Client: The target is a phage protein: MLDLTAINANLYQIKMADGETLTLKRPTQALFESIIKIGELSKNSTDSKVMEQVMEIFCRILNRNTSNKSFTLGELQDDYDFTVALMVIGDYMKYYADEITAKVNFQVAQ

The starting nanobody, numbered sequentially, is: QVQLQESGGGLVQAGGSLRLSCAASGRTFFIFAMGWFRQAPGKEREFVAAINTLDGSTYDADSVKGRFAISRDNAKNTVYLQMNSLKPEDTAVYYCAAKFLPFFVDRPEEYDYWGQGTQVTVSS

Predicted starting complex, target first:
Amino acid sequence: MLDLTAINANLYQIKMADGETLTLKRPTQALFESIIKIGELSKNSTDSKVMEQVMEIFCRILNRNTSNKSFTLGELQDDYDFTVALMVIGDYMKYYADEITAKVNFQVAQ
Amino acid sequence: QVQLQESGGGLVQAGGSLRLSCAASGRTFFIFAMGWFRQAPGKEREFVAAINTLDGSTYDADSVKGRFAISRDNAKNTVYLQMNSLKPEDTAVYYCAAKFLPFFVDRPEEYDYWGQGTQVTVSS
Repeated sequence: MLDLTAINANLYQIKMADGETLTLKRPTQALFESIIKIGELSKNSTDSKVMEQVMEIFCRILNRNTSNKSFTLGELQDDYDFTVALMVIGDYMKYYADEITAKVNFQVAQ
Repeated sequence: QVQLQESGGGLVQAGGSLRLSCAASGRTFFIFAMGWFRQAPGKEREFVAAINTLDGSTYDADSVKGRFAISRDNAKNTVYLQMNSLKPEDTAVYYCAAKFLPFFVDRPEEYDYWGQGTQVTVSS
């Protein structure tokens, strides 16, 4: 039996620099596709545009939290460097990429 | 934008060792995973090993686990594949590959840049 309440179980957790733990929901289809597209962008865009897109995606990922916290791009750009953001994106995607939902969503053509 | 140059291939007897090198040049600031793949005649390209250059995590195919080790030199954008206890079935062209995103490191279709390959031949 498919149990849709299970989509809120086993969520990704990250310990933030301040020691607080955030729980992050699965990526939406739009977010997942945006993350995958960074690879293409890095081949065809300036360094500053690639860095900006990475930071924007990092912001969108953190705003998937279950704590009603709202992060802004400006705050994150002041607090985190590009490589930390990439580490988070990579670990978040690794955690969810093995899920059946992520595989189904990945098959959307691009 | 990114050029990869493999070296260190050659002929070696079974049980022997080789060390492959791959030097990356060009727009390397955005390379956060590098890996090794191999292709024997009549076979598909196969994952061998990869490294996440952000945190240093390494990944090995089961077929080479315990015998091969990937490592890197941060100062030179160079990765190495130490191959020990070589077997005839390790005979293949070995390709270095690089990508921006530090996930899906075992999927060759996810790699953006590829070297020309270096031949490794293991004789009985």

Consultant: Every structure and outcome here comes from a model's predictions, with nothing measured in an assay.

Client: The first design makes two nanobody replacements, Leu54Arg in CDR2 and Phe103Tyr in CDR3. Leu54 touches target Thr83, Leu86 and Met87, and Phe103 touches target Ile35, Gly90 and Met93. What happens?

Consultant: By the model, it is less likely to bind than the start. No reliable pose emerges. Both replacements bring polar groups to largely greasy surfaces, so either could be responsible.

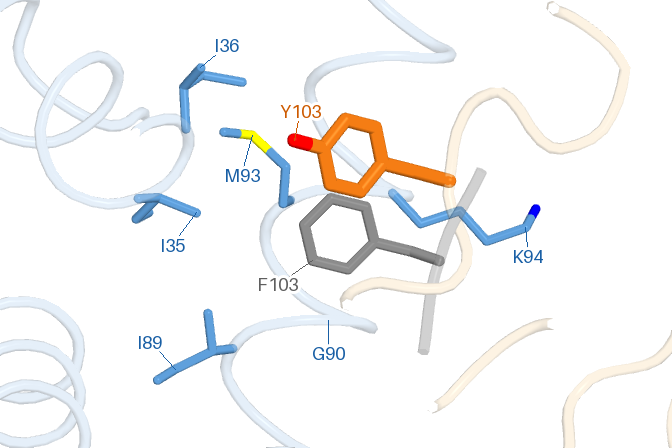
Phe103Tyr near target Ile35, Gly90 and Met93, with the old side chain gray, the new one orange and target residues blue. Dashes in these pictures mark polar contacts in a single prediction; a bond that most other predictions lack is treated as absent in the text.

Client: What about Leu54Phe with Phe100Tyr? In CDR3, Phe100 sits against target Ile38, Ser42, Val50, Phe82 and Leu86.

Consultant: The model rates binding less likely and cannot place the nanobody confidently. A ring at 54 may crowd the helix, or the hydroxyl at 100 may be buried without a partner.

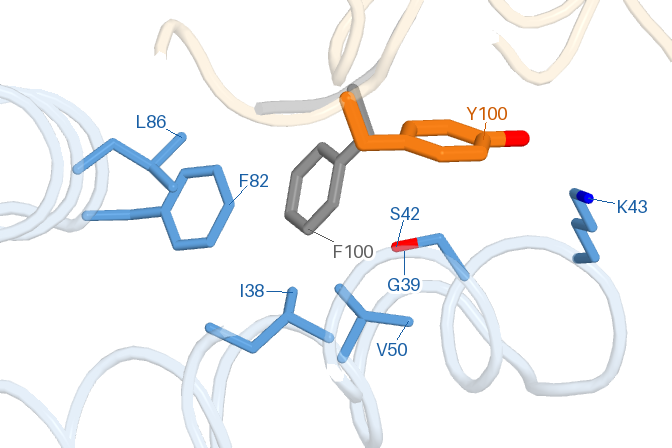
Phe100Tyr among target Ile38, Val50, Phe82 and Leu86.

Client: And Phe29His with Asp112Glu? Phe29 in CDR1 touches target Met51, and Asp112 in CDR3 touches target Lys43.

Consultant: This design is more likely to bind, by the model, and becomes the current lead. His29 hydrogen-bonds to target Asp47. The longer Glu112 reaches target Gly39 and makes a backbone hydrogen bond with Lys43. The nanobody's Phe100 also gains Gly39, and its Tyr113 gains Lys43. Either replacement may supply the benefit.

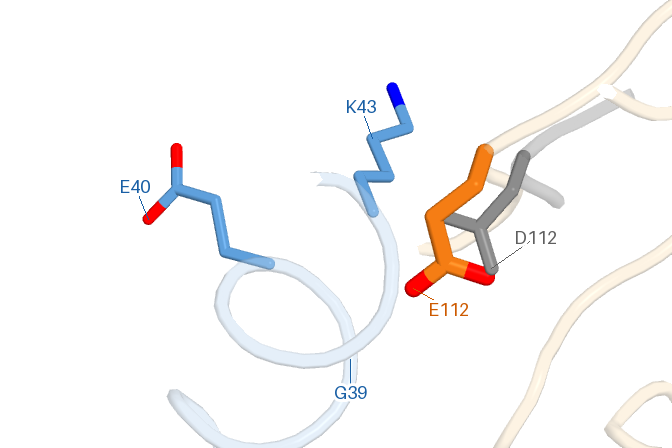
Asp112Glu beside target Gly39, Glu40 and Lys43.

Client: In the current lead, CDR3's Phe104 rests on the target's Phe32 and Ala97. How does Phe104Val fare?

Consultant: Predicted binding becomes less likely. Val104 keeps no lasting contact, probably because it is too short to reach that hydrophobic surface.

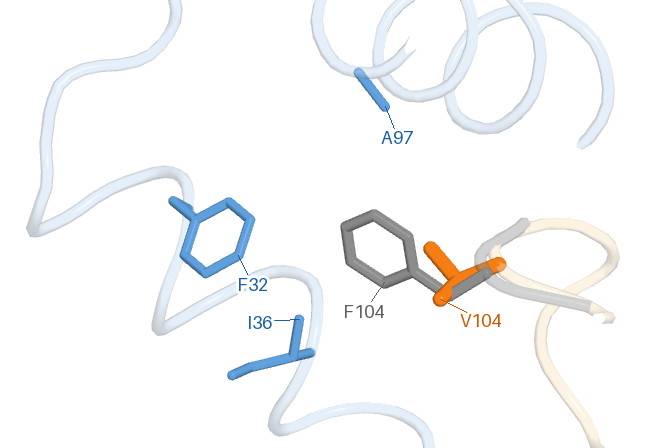
Phe104Val near target Phe32, Ile36 and Ala97.

Client: Take Arg27Phe with Phe103Leu. Arg27 in CDR1 forms a salt bridge with target Asp47 and hydrogen-bonds to the backbone of Ser42 and Ser45. Phe103 still touches target Ile35, Gly90 and Met93.

Consultant: The model finds this far less likely to bind, and the pose is uncertain. Phenylalanine can make none of arginine's polar bonds, a plausible cause, though Leu103 may contribute.

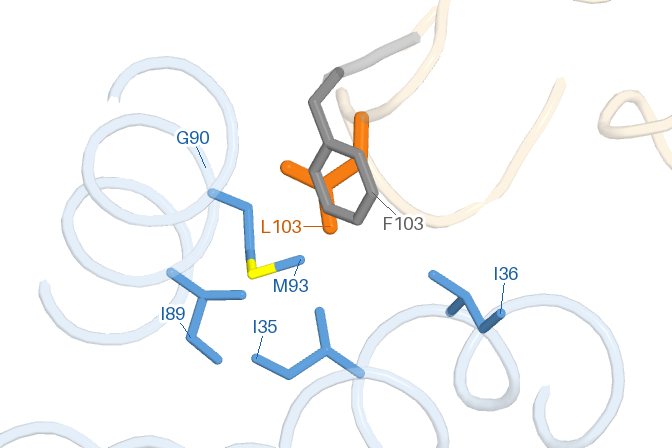
Phe103Leu near target Ile35, Gly90 and Met93.

Client: Suppose Phe103Val comes with Phe30Met, where CDR1's Phe30 contacts target Asp47, Val50, Met51 and Phe82?

Consultant: Binding is more likely by the model, so the current lead takes both. Met30 keeps those contacts except Met51, Val103 lies against target Met93 and Lys94, and the nanobody's Phe100 leaves Gly39. Slimmer hydrophobic side chains may fit more easily, but neither earns the credit alone.

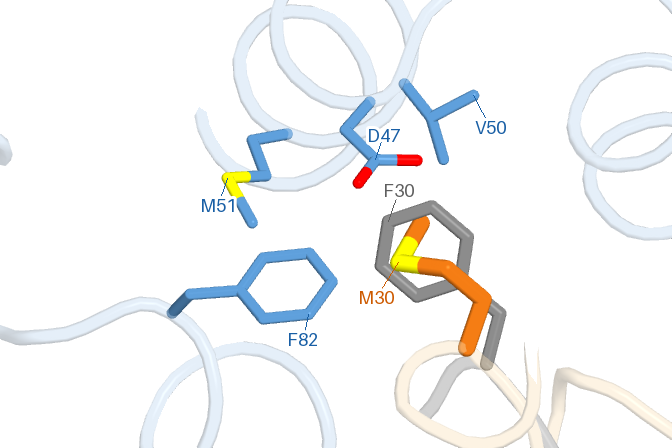
Phe30Met beside target Asp47, Val50, Met51 and Phe82.

Client: What of Leu101Gly and Val103Ala in CDR3? Leu101 touches target Ile38 and Ile89, and Val103 touches Met93 and Lys94.

Consultant: That design is much less likely to bind, the model says, with no dependable pose. Both replacements remove hydrophobic surface, and glycine may also loosen the loop.

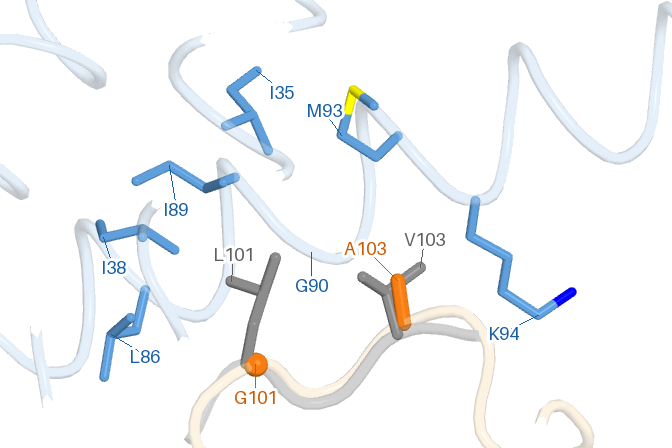
Leu101Gly and Val103Ala, overlaid on the earlier design's pose, near target Ile38, Ile89, Met93 and Lys94.

Client: How about His29Tyr with Leu54Phe? His29 bonds to target Asp47, and Leu54 lies on Thr83, Leu86 and Met87.

Consultant: The predicted chance of binding drops sharply, and no convincing pose appears. Both designs carrying Phe54 fall behind, suggesting a poor fit, though each includes another replacement.

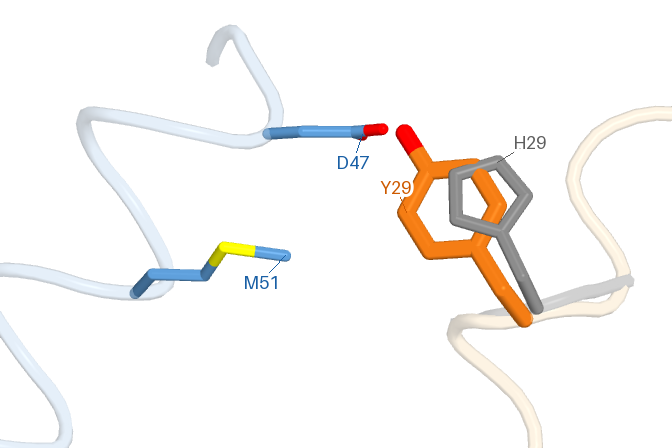
His29Tyr, overlaid on the earlier design's pose, near target Asp47 and Met51.

Client: And Leu54Pro, at that same patch, with Glu112Asp? Glu112 contacts target Gly39 and Lys43.

Consultant: By the model, binding is far less likely. Pro54 holds only target Met87. Asp112 forms a salt bridge with Lys43 but misses Gly39, while the nanobody's Val103 loses Met93 and its Tyr113 loses Lys43. The lost packing may outweigh the new charge pair.

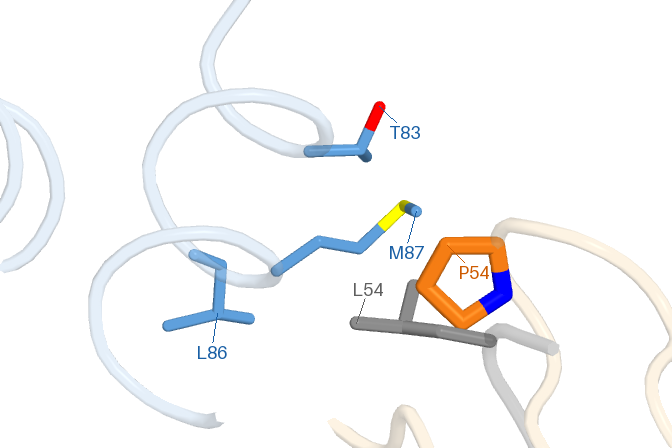
Leu54Pro beside target Thr83, Leu86 and Met87.

Client: Consider Arg27Tyr with His29Arg. Both old residues bond to target Asp47, and Arg27 also holds the backbone of Ser42 and Ser45.

Consultant: The model makes this much less likely to bind. Tyr27 hydrogen-bonds to Asp47, but the salt bridge and backbone bonds vanish. Arg29 finds no stable contact, and the nanobody's Tyr113 leaves Lys43. An arginine two positions along apparently cannot substitute.

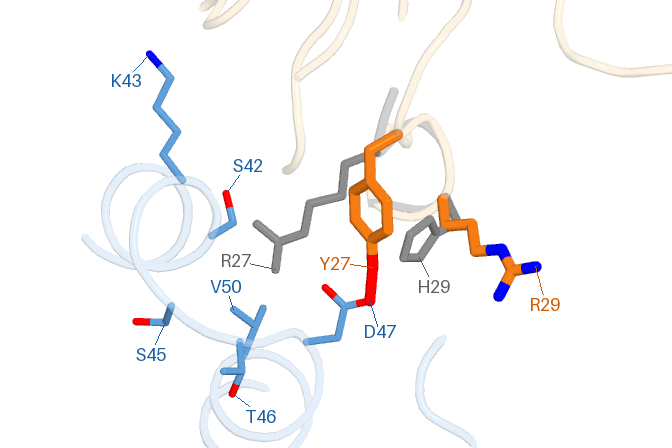
Arg27Tyr and His29Arg near target Ser42, Ser45 and Asp47.

Client: Neither Arg107 nor Pro108 in CDR3 touches the target consistently. What do Arg107Asn and Pro108Val do?

Consultant: They leave the design less likely to bind, by the model. Neither new residue makes steady contact, but the nanobody's Phe104 loses target Met93, hinting at a changed loop shape.

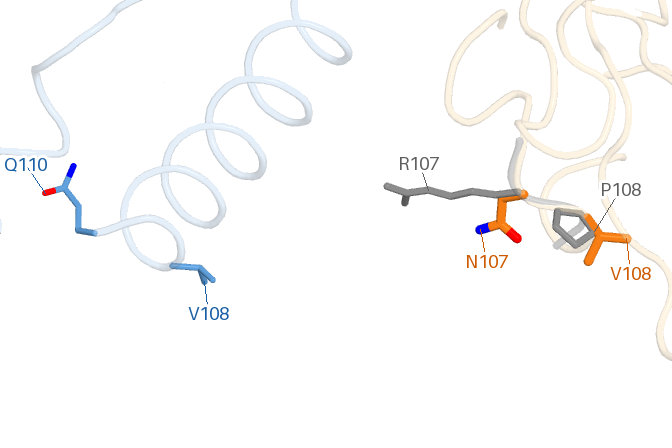
Arg107Asn and Pro108Val, with the target's Val108 and Gln110.

Client: What about Glu112Met with Tyr113Asp? Both old residues touch target Lys43, and Glu112 also touches Gly39.

Consultant: Binding looks far less likely to the model. Met112 retains only Lys43, and Asp113 makes no regular contact. Losing the acid at 112 or the ring at 113 could each matter.

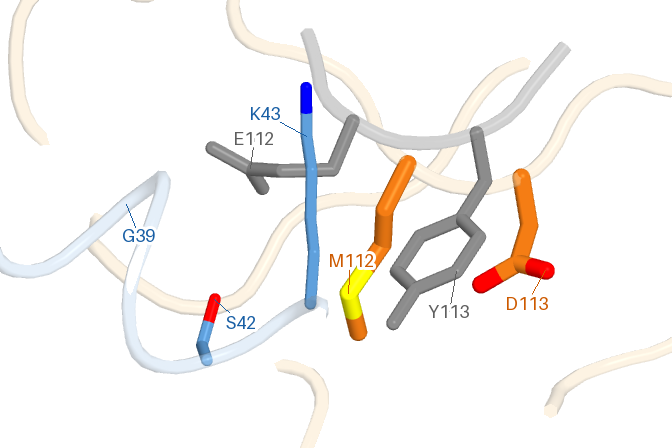
Glu112Met and Tyr113Asp near target Gly39, Ser42 and Lys43.

Client: And Arg27Tyr alone, at the contact with target Ser42, Ser45 and Asp47?

Consultant: It is far less likely to bind, by the model, and has no trustworthy pose. This isolates position 27, where arginine's charge and multiple hydrogen-bond donors appear to anchor CDR1.

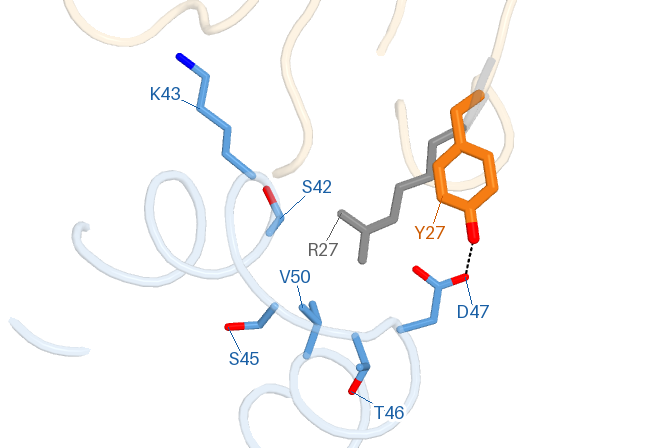
Arg27Tyr near target Ser42, Ser45 and Asp47.

Client: Take Tyr59Lys with Phe100Pro. Tyr59 in CDR2 grazes target Lys94, while Phe100 contacts target Ile38, Ser42, Val50, Val54, Phe82 and Leu86.

Consultant: The model judges binding much less likely and settles on no clear pose. Proline probably leaves that pocket underfilled and constrains the loop, while Lys59 might repel target Lys94.

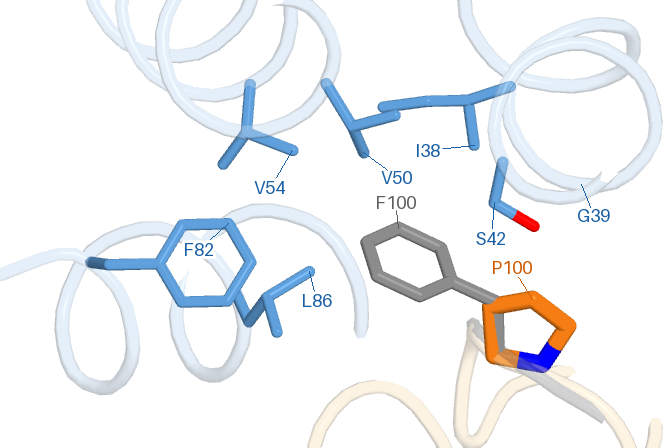
Phe100Pro, overlaid on the earlier design's pose, among target Ile38, Val50, Phe82 and Leu86.

Client: What about Phe100Met in that pocket, plus Phe104Tyr? Phe104 now touches target Met93.

Consultant: Predicted binding is far less likely here. Met100 keeps target Ile38, Val50 and Phe82 but loses Ser42, Val54 and Leu86. Tyr104 shifts to the target's Phe32 and Ala97. The pocket may need a broad ring, though the two effects cannot be separated.

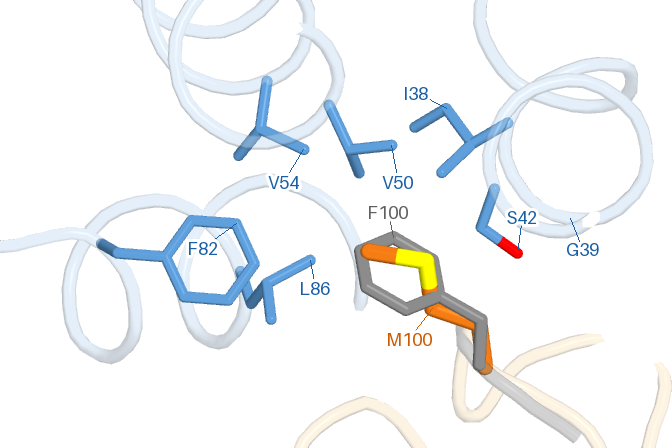
Phe100Met among target Ile38, Val50, Phe82 and Leu86.

Client: How does His29Arg fare alone, given His29's hydrogen bond to target Asp47?

Consultant: It is about as likely to bind, by the model, so His29 stays. Arg29 forms a salt bridge with Asp47, while the nanobody's Met30 gains Met51 and its Val103 loses Met93. Either side chain seems adequate, which points to Tyr27 as the trouble in the earlier pairing.

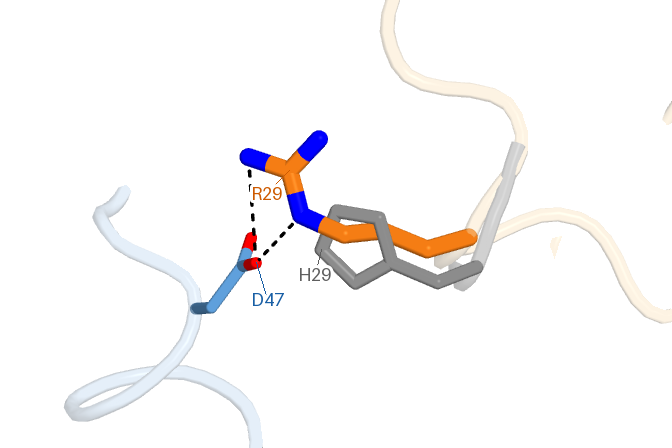
His29Arg beside target Asp47.

Client: And Thr53Leu? Thr53 in CDR2 has no consistent target contact.

Consultant: The model finds it more likely to bind, making it the current lead. Leu53 makes no steady contact either, so the contacts do not explain the gain.

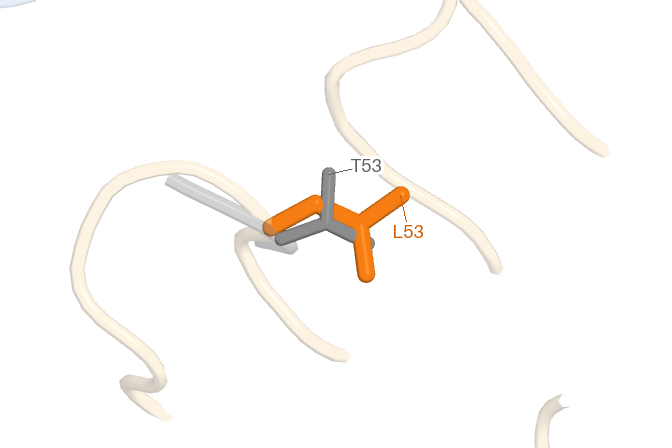
Thr53Leu, with no target residue close enough to be shown.

Client: Which design is best overall?

Consultant: That last one, carrying Phe29His, Phe30Met, Thr53Leu, Phe103Val and Asp112Glu. By the model it is far more likely to bind than the start, with moderate confidence in its interface.

Its sequence is: QVQLQESGGGLVQAGGSLRLSCAASGRTHMIFAMGWFRQAPGKEREFVAAINLLDGSTYDADSVKGRFAISRDNAKNTVYLQMNSLKPEDTAVYYCAAKFLPVFVDRPEEYEYWGQGTQVTVSS

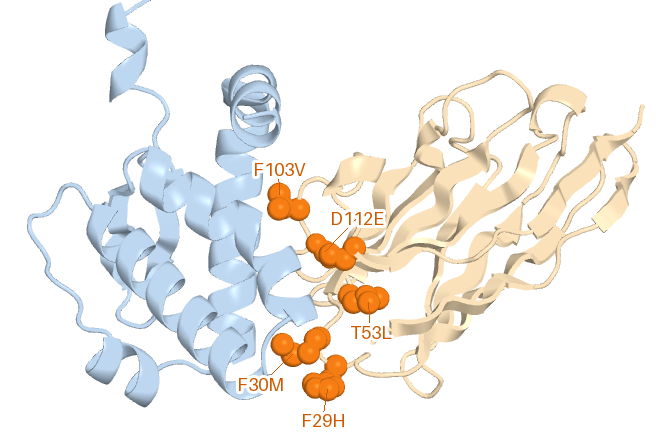
The whole final complex, with the target pale blue, the nanobody pale orange and side chains that differ from the start as orange spheres.

Client: What does this target want from a binder?

Consultant: The predictions favor hydrophobic packing across its helices, flanked by polar contacts. Nanobody Phe100 fills the pocket around target Ile38, Val50, Phe82 and Leu86, while nanobody Phe32 and Leu54 also cover Leu86. Position 104 favors phenylalanine over valine for reaching target Met93 and Ala97. Methionine at 30 and valine at 103 work as a pair, and leucine is favored at 53.

On the polar side, the predictions favor Arg27 against target Asp47 and the nearby backbone, histidine or arginine at 29, and Glu112 with Tyr113 against target Lys43. They argue most clearly against tyrosine at 27 and valine at 104. Paired replacements also suggest avoiding charge, rings or proline at 54, substitutes for Phe100, trimming 101 and 103 together, and disturbing Arg107 and Pro108, even though those two make no steady contact.